# Designing a nanobody against an Arenibacter heavy-metal-associated domain protein

The nanobody covers a surface made mostly of strands, mixing exposed aromatic and aliphatic side chains with charged ones. The target is a heavy-metal-associated domain-containing protein from Arenibacter, possibly just one domain of it.

Target: MWAVAKIQHLKTDADRLKIIRNLNRILDIRVVDVDVLEGKLFFRYKNSFAFEQAKRELYRIGYPMITYTRSGEPNESTDQSYWT

Starting nanobody: QVQLQESGGGLVQAGGSLRLSCAASGSISGIIMMGWYRQAPGKEREQVAGILYTGATFYADSVKGRFTISRDNDTVYLQMNSLKPEDTAVYYCAAYKNISKDVILLEPYWGQGTQVTVSS

Folding the sequences together gives this model.
Amino acid sequence: MWAVAKIQHLKTDADRLKIIRNLNRILDIRVVDVDVLEGKLFFRYKNSFAFEQAKRELYRIGYPMITYTRSGEPNESTDQSYWT
Amino acid sequence: QVQLQESGGGLVQAGGSLRLSCAASGSISGIIMMGWYRQAPGKEREQVAGILYTGATFYADSVKGRFTISRDNDTVYLQMNSLKPEDTAVYYCAAYKNISKDVILLEPYWGQGTQVTVSS
């Protein structure tokens, strides 16, 4: 499963490196890319608990998610709040 | 609307190679990720590989080191090397388009699928 999130305070390469370092310590999380220009984070996660841990860690280190969406399972799975 | 046209599937012996292609057309502005999924008989569709608009790539553990995703303009390729019978599946191209300025709201598009069969 993968997600894309718009991240508050993501402005510099130092912000990018801090996010990568802290998120890749989480079991079942792997950062795919960080787009500093767009303020976007792309990451993979194995389950909803891992996703919530990534969300909490981003908040803890000062880079909270503003908005996000998840591609979800191999089927047409989506967060209903983002498809309306 | 986004149209995805897959090609390159077929029958190949174990250890062989195939290259899948997926051409995107239509309203393709705003696509943030293109990728490949596969579905074997009696199994759920699984993600195989993806490529972001940034050029970053990712792979399922089962294909890492054997498969390579790449992009040239609006066409995405999956180079499949060292094929195994377990790779036998219908392979689907997917594209995810962001359709909102204010939030991230993804609209998925799917190709028709192309059969890959690996015989021993």

All structures and binding effects here come from computation rather than measurement. Numbering is sequential along each chain, not by an antibody scheme. Each candidate is made from, and compared with, the template: the best design so far. Changed residues are the binder's, and their contact partners are the target's.

## Around the target's Trp2 and Phe42

Problem: Tyr96 packs on target Trp2, and Leu106 on Trp2 and Thr69. Is predicted binding weaker or stronger with Y96F+L106A?

Solution: Weaker. The pose shifts, Phe96 keeps Trp2 and adds Ser71, and Ala106 meets Tyr82 instead. Alanine is probably too short to span leucine's two partners.

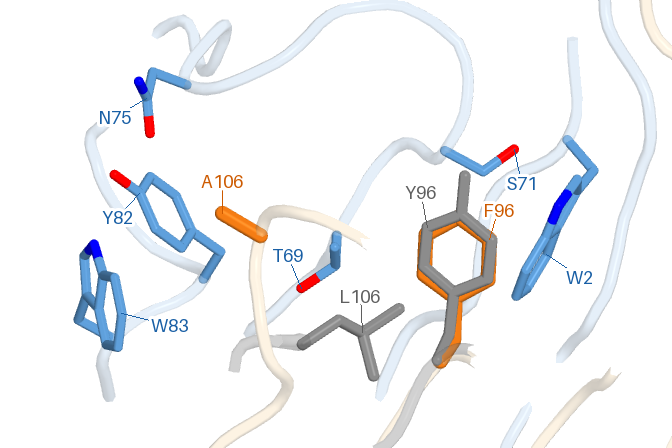
Y96F+L106A near target Trp2, Thr69 and Tyr82, with the old binder overlaid on the new pose (old side chains gray, new orange, target blue). Here and below, any dashes link polar atoms that lie close in one sampled model; the text counts only contacts that most of the models share.

Problem: Phe58 lies against target Trp2, Val32 and Arg44, Tyr96 against Trp2, and Val103 against Thr67; Glu107 has no stable partner. Can F58I+Y96L+V103G+E107T out-bind the template in the model?

Solution: No, it falls far short, with no reliable pose. Losing two aromatic rings beside Trp2 may be responsible.

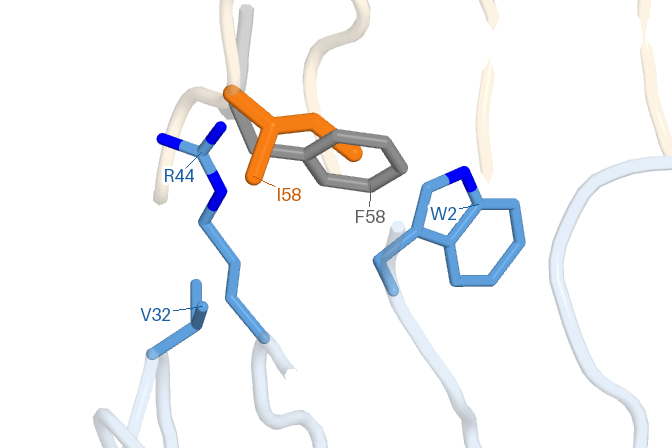
F58I with target Trp2, Val32 and Arg44.

Problem: Tyr53 and Thr54 hydrogen-bond to target Asp35 and Asp33 respectively, while Phe58 and the Tyr59 backbone engage Arg44. Does Y53E+T54S+F58A+Y59R reduce predicted affinity?

Solution: Yes, it seems to drop sharply, and the binder's placement is uncertain. Stripping three rings from CDR2 plausibly removes much of its packing.

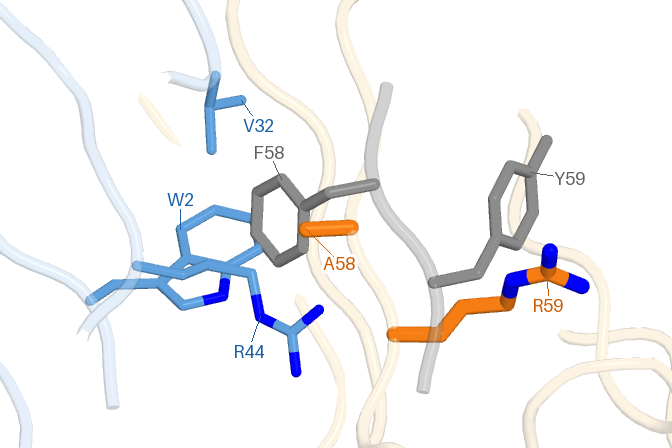
F58A and Y59R with target Trp2, Val32 and Arg44.

Problem: Leu52 rests on target Val32 and Phe42; Pro108 has no steady contact. Is L52F+P108M predicted to bind better, worse or the same?

Solution: Worse. Phe52 adds Trp2 and Met108 grazes Ser77, but the pose moves and binder Phe58 loses Val32. The larger ring may crowd this patch.

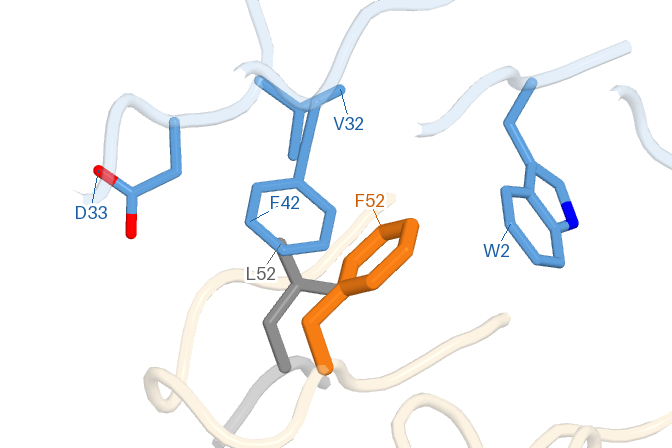
L52F with target Trp2, Val32, Asp33 and Phe42.

## The CDR3 and CDR2 contacts

Problem: Val103 touches target Thr67, and Leu105 touches Tyr82. Does the model make binding weaker or stronger with V103P+L105N?

Solution: Weaker. Pro103 keeps Thr67, but Asn105 only brushes Thr69. Lost nonpolar packing or a stiffened loop could explain it.

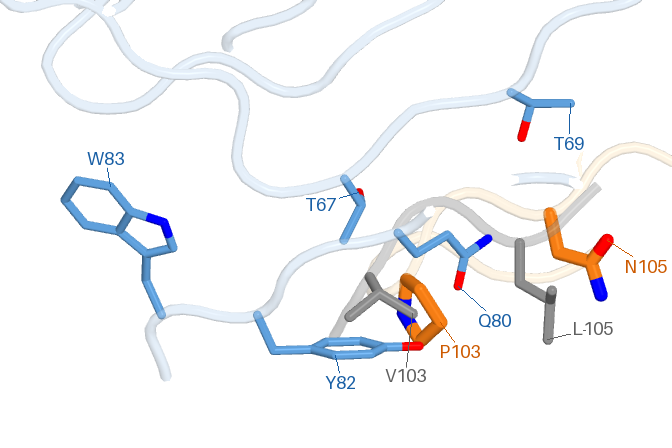
V103P+L105N with target Thr67, Thr69 and Tyr82.

Problem: Tyr53 bonds to target Asp35 and packs on Phe42; Asn98 skims Lys40. Can Y53E+N98R be expected to out-bind the template?

Solution: No, it falls well short and finds no dependable pose. Glutamate may be repelled by Asp35, and arginine by Lys40.

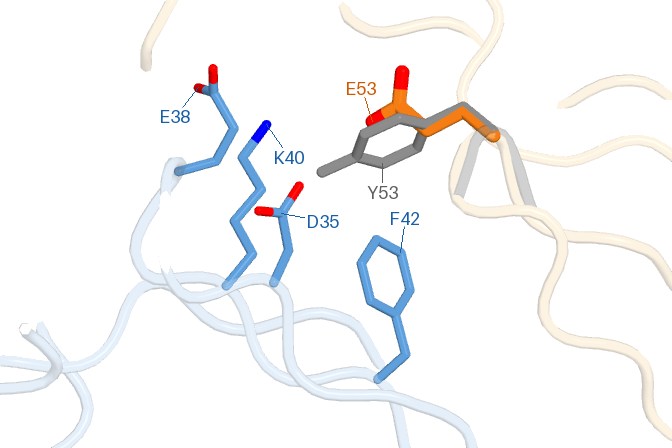
Y53E overlaid on the earlier pose, with target Asp35, Glu38, Lys40 and Phe42.

Problem: Ala56 sits against target Asp33, and Phe58 against Trp2, Val32 and Arg44. Does A56K+F58Q reduce computed affinity?

Solution: Yes, it seems to decrease. Lys56 reaches Val32 and Asp33, but Gln58 retains only Val32. New hydrogen bonds elsewhere apparently cannot replace the ring's packing.

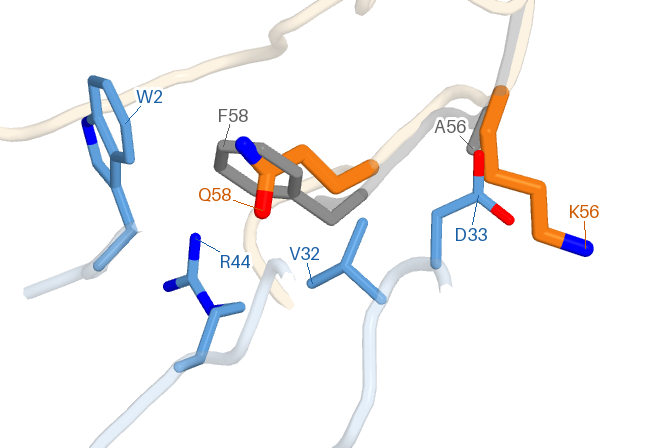
A56K+F58Q with target Trp2, Val32, Asp33 and Arg44.

Problem: Tyr53 engages target Asp35 and Phe42, and Leu106 engages Trp2 and Thr69. Is modelled binding better, worse or the same with Y53Q+L106P?

Solution: Much worse, without a trustworthy pose. Glutamine lacks a ring to lay on Phe42, and proline may distort CDR3.

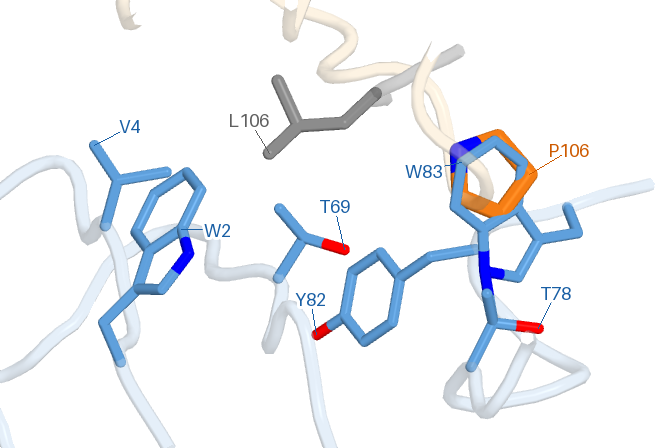
L106P overlaid on the earlier pose, with target Trp2, Val4 and Thr69.

Problem: Ile104 covers target Val4, Ala5, Lys6 and Thr69, flanked by Val103 on Thr67 and Leu105 on Tyr82; Glu107 is free. Weaker or stronger, by prediction: V103P+I104L+L105D+E107T?

Solution: Far weaker, and no pose is convincing. Changing three consecutive contact residues may reshape the loop, though none can be singled out.

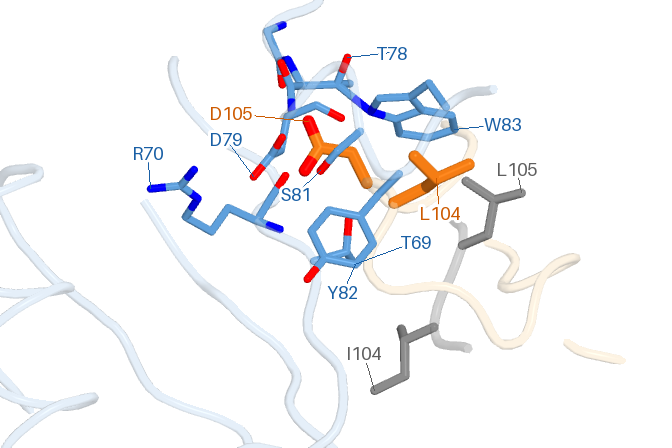
I104L and L105D overlaid on the earlier pose, with target Thr69, Ser77 and Tyr82.

Problem: Val103 packs on target Thr67, while Glu107 has no lasting contact. Can V103Y+E107V out-bind the template computationally?

Solution: No, it roughly ties. Tyr103 still meets Thr67 and Val107 stays free, suggesting that extra bulk gains little here.

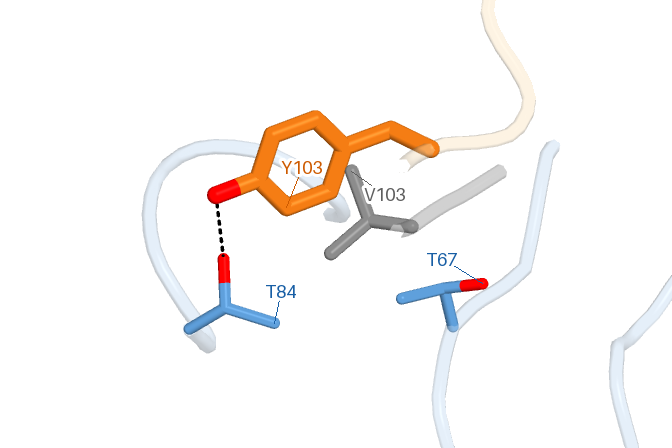
V103Y with target Thr67 and Thr84.

Problem: Leu52 contacts target Val32 and Phe42, and Tyr96 contacts Trp2. Does L52M+Y96E lower predicted affinity?

Solution: Yes, it seems to fall steeply, leaving the pose unresolved. A carboxylate probably suits Trp2 poorly, although methionine could contribute.

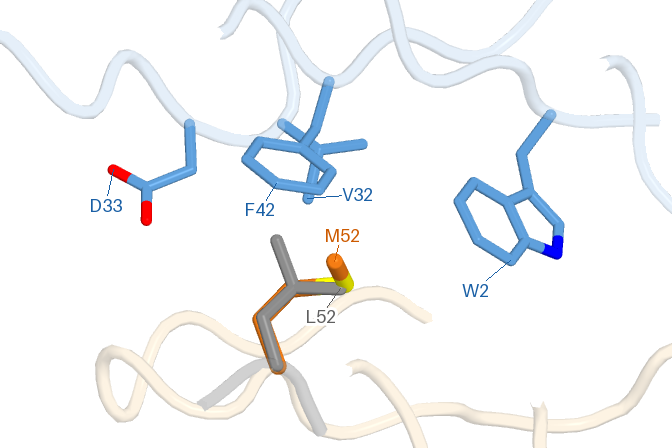
L52M with target Trp2, Val32, Asp33 and Phe42.

Problem: Thr54 bonds to target Asp33, Tyr96 and Leu106 share Trp2, and Leu105 meets Tyr82. Is T54N+Y96F+L105P+L106I expected to bind better, worse or the same?

Solution: Much worse, with no credible placement. Proline beside a beta-branched isoleucine may constrain CDR3, and asparagine may disturb the Asp33 bond.

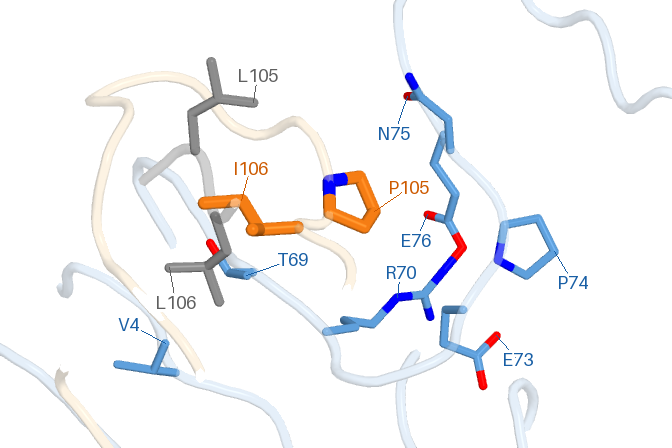
L105P and L106I with target Val4, Thr69 and Arg70.

## Along the target's Lys6, Thr67 and Thr69

Problem: Ile104 packs on target Val4, Ala5, Lys6 and Thr69; Lys101, Glu107 and Pro108 lack steady partners. Is predicted binding weaker or stronger with K101D+I104L+E107T+P108R?

Solution: Stronger, and this becomes the template. In a shifted pose, Asp101 forms salt bridges with Lys6 and Lys40 and a backbone hydrogen bond to Lys6. Leu104 packs on Val4, Ala5, Lys6 and Thr67, and its backbone bonds to Thr69. Arg108 bonds to the Ser71 backbone, while Thr107 stays free. Offering an acid to two lysines likely helps, but no change is tested alone.

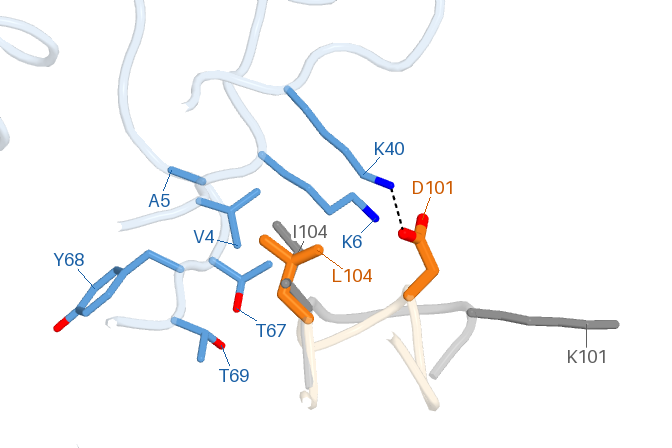
K101D and I104L with target Val4, Lys6, Lys40, Thr67 and Thr69.

Problem: Tyr53 holds target Asp35 and Phe42, Thr57 grazes Val32, the Val103 backbone now bonds to Thr67, and Thr107 is free. Can Y53D+T57I+V103I+T107V out-bind the new template in the model?

Solution: No, it falls far short. Asp53 makes no stable contact, perhaps repelled by Asp35. The pose shifts, costing binder Asp101 both salt bridges and binder Leu104 its bond to Thr69.

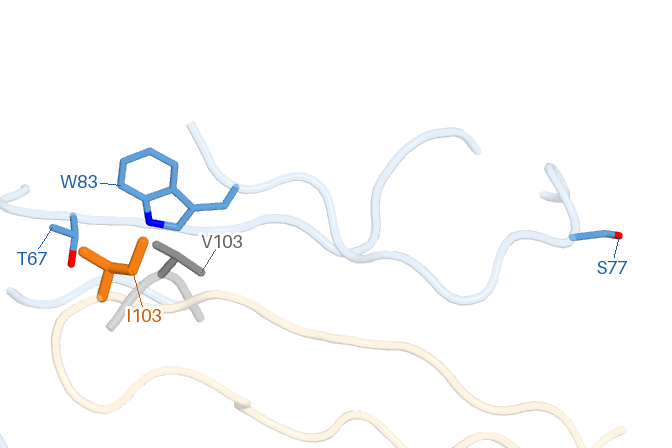
V103I with target Thr67, Ser77 and Trp83.

Problem: Phe58 and Tyr96 pack on target Trp2, Val103 bonds to Thr67, and Leu105 rests on Ser77. Does F58I+Y96L+V103G+L105D reduce modelled affinity?

Solution: Yes, it seems to plunge, and the pose is unreliable. The remodelled CDR3 apparently cannot offset these changes, which again remove both rings.

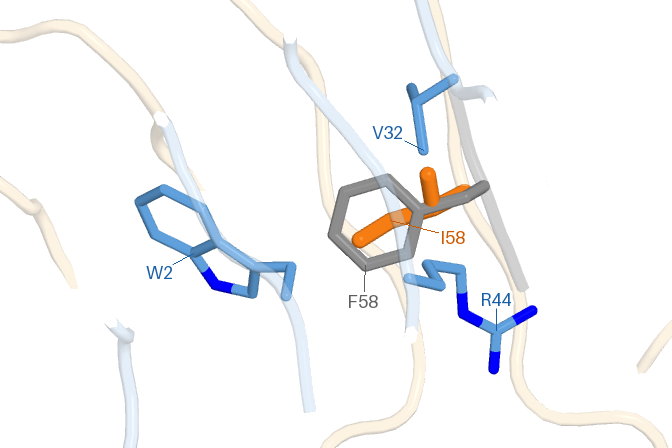
F58I overlaid on the earlier pose, with target Trp2, Val32 and Arg44.

Problem: Tyr53 contacts target Asp35 and Phe42, Asp101 bridges Lys6 and Lys40, Asp102 brushes Lys6 and Thr67, and Ile99 is free. Is Y53L+I99N+D101E+D102L predicted to bind better, worse or the same?

Solution: Far worse, with no settled pose. Leu53 cannot supply tyrosine's hydrogen bond, and less negative charge near Lys6 may also hurt.

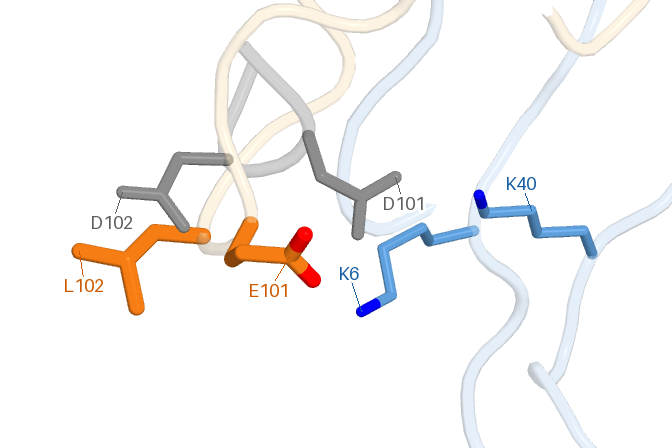
D101E and D102L with target Lys6 and Lys40.

## CDR1 and the neighbouring loops

Problem: Gly30 has no steady partner, and Val103 bonds through its backbone to target Thr67. Is computed binding weaker or stronger with G30N+V103D?

Solution: Stronger, so both changes join the template. Asp103 keeps that bond, Asn30 stays free, and binder Leu105 leaves Ser77. These contacts do not explain the gain.

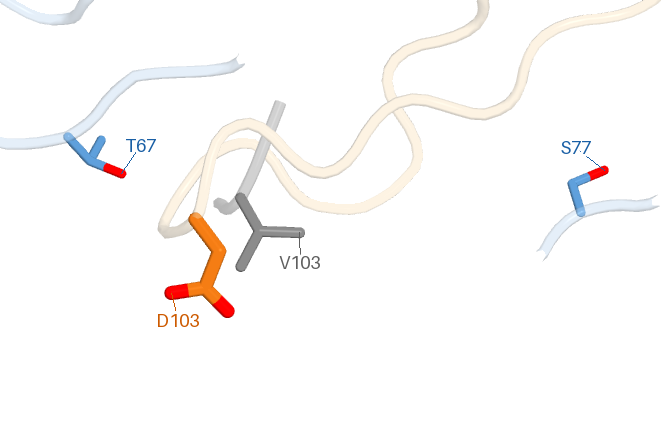
V103D with target Thr67 and Ser77.

Problem: Ile32 skims target Val4 and Phe42, Leu52 packs on Val32 and Phe42, Asn98 grazes Lys40, and Leu105 now meets Asn75. Can I32L+L52I+N98L+L105D be expected to out-bind the template?

Solution: Yes, it can, and it takes over as template. Ile52 keeps Phe42 while binder Ala56 picks up Val32. Leu32 brushes Phe42, Asp105 brushes Ser77, Leu98 is free, and binder Leu106 loses Trp2. CDR2 may fit more comfortably, but the contacts give no clear reason.

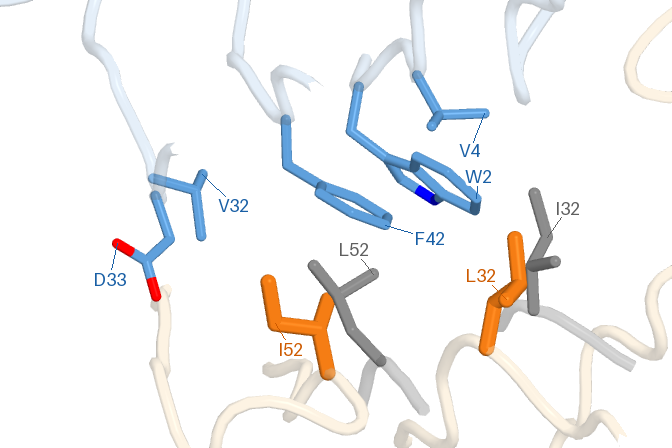
I32L and L52I with target Trp2, Val4, Val32 and Phe42.

## What the target wants from a binder

The best design combines the changes K101D+I104L+E107T+P108R, G30N+V103D and I32L+L52I+N98L+L105D. It is predicted to bind far better than the start, with a confidently modelled interface.

Final nanobody: QVQLQESGGGLVQAGGSLRLSCAASGSISNILMMGWYRQAPGKEREQVAGIIYTGATFYADSVKGRFTISRDNDTVYLQMNSLKPEDTAVYYCAAYKLISDDDLDLTRYWGQGTQVTVSS

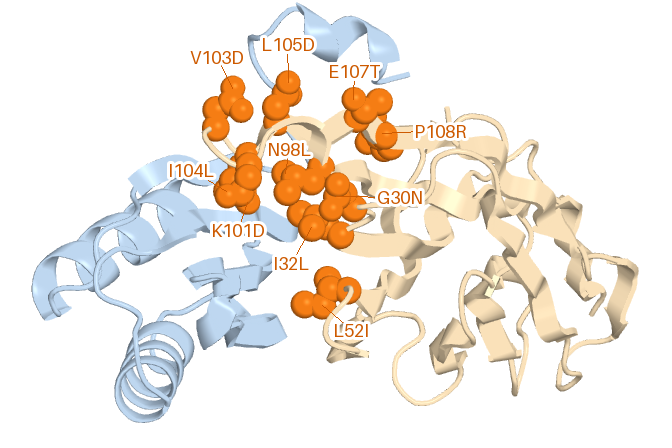
The final complex, with the target pale blue, the binder pale orange and changed side chains as orange spheres.

The predictions favor aromatic rings at binder positions 58 and 96, joining binder Met33 around target Trp2. In CDR2, they favor a branched aliphatic residue at 52 against target Phe42, with binder Tyr53 and Thr54 donating hydrogen bonds to target Asp35 and Asp33.

In CDR3, they favor aspartate at 101 between target Lys6 and Lys40, despite the nearby Glu38. Leucines at 104 and 106 supply nonpolar packing, on target Val4 to Lys6 and on Thr69 and Trp83 respectively. Position 103 accepts varied side chains.

The models discourage replacing the rings at binder 53, 58 or 96, placing an acid beside target Asp35, and introducing proline at binder 103, 105 or 106. Every candidate carries several changes, so these preferences remain inferences from combinations.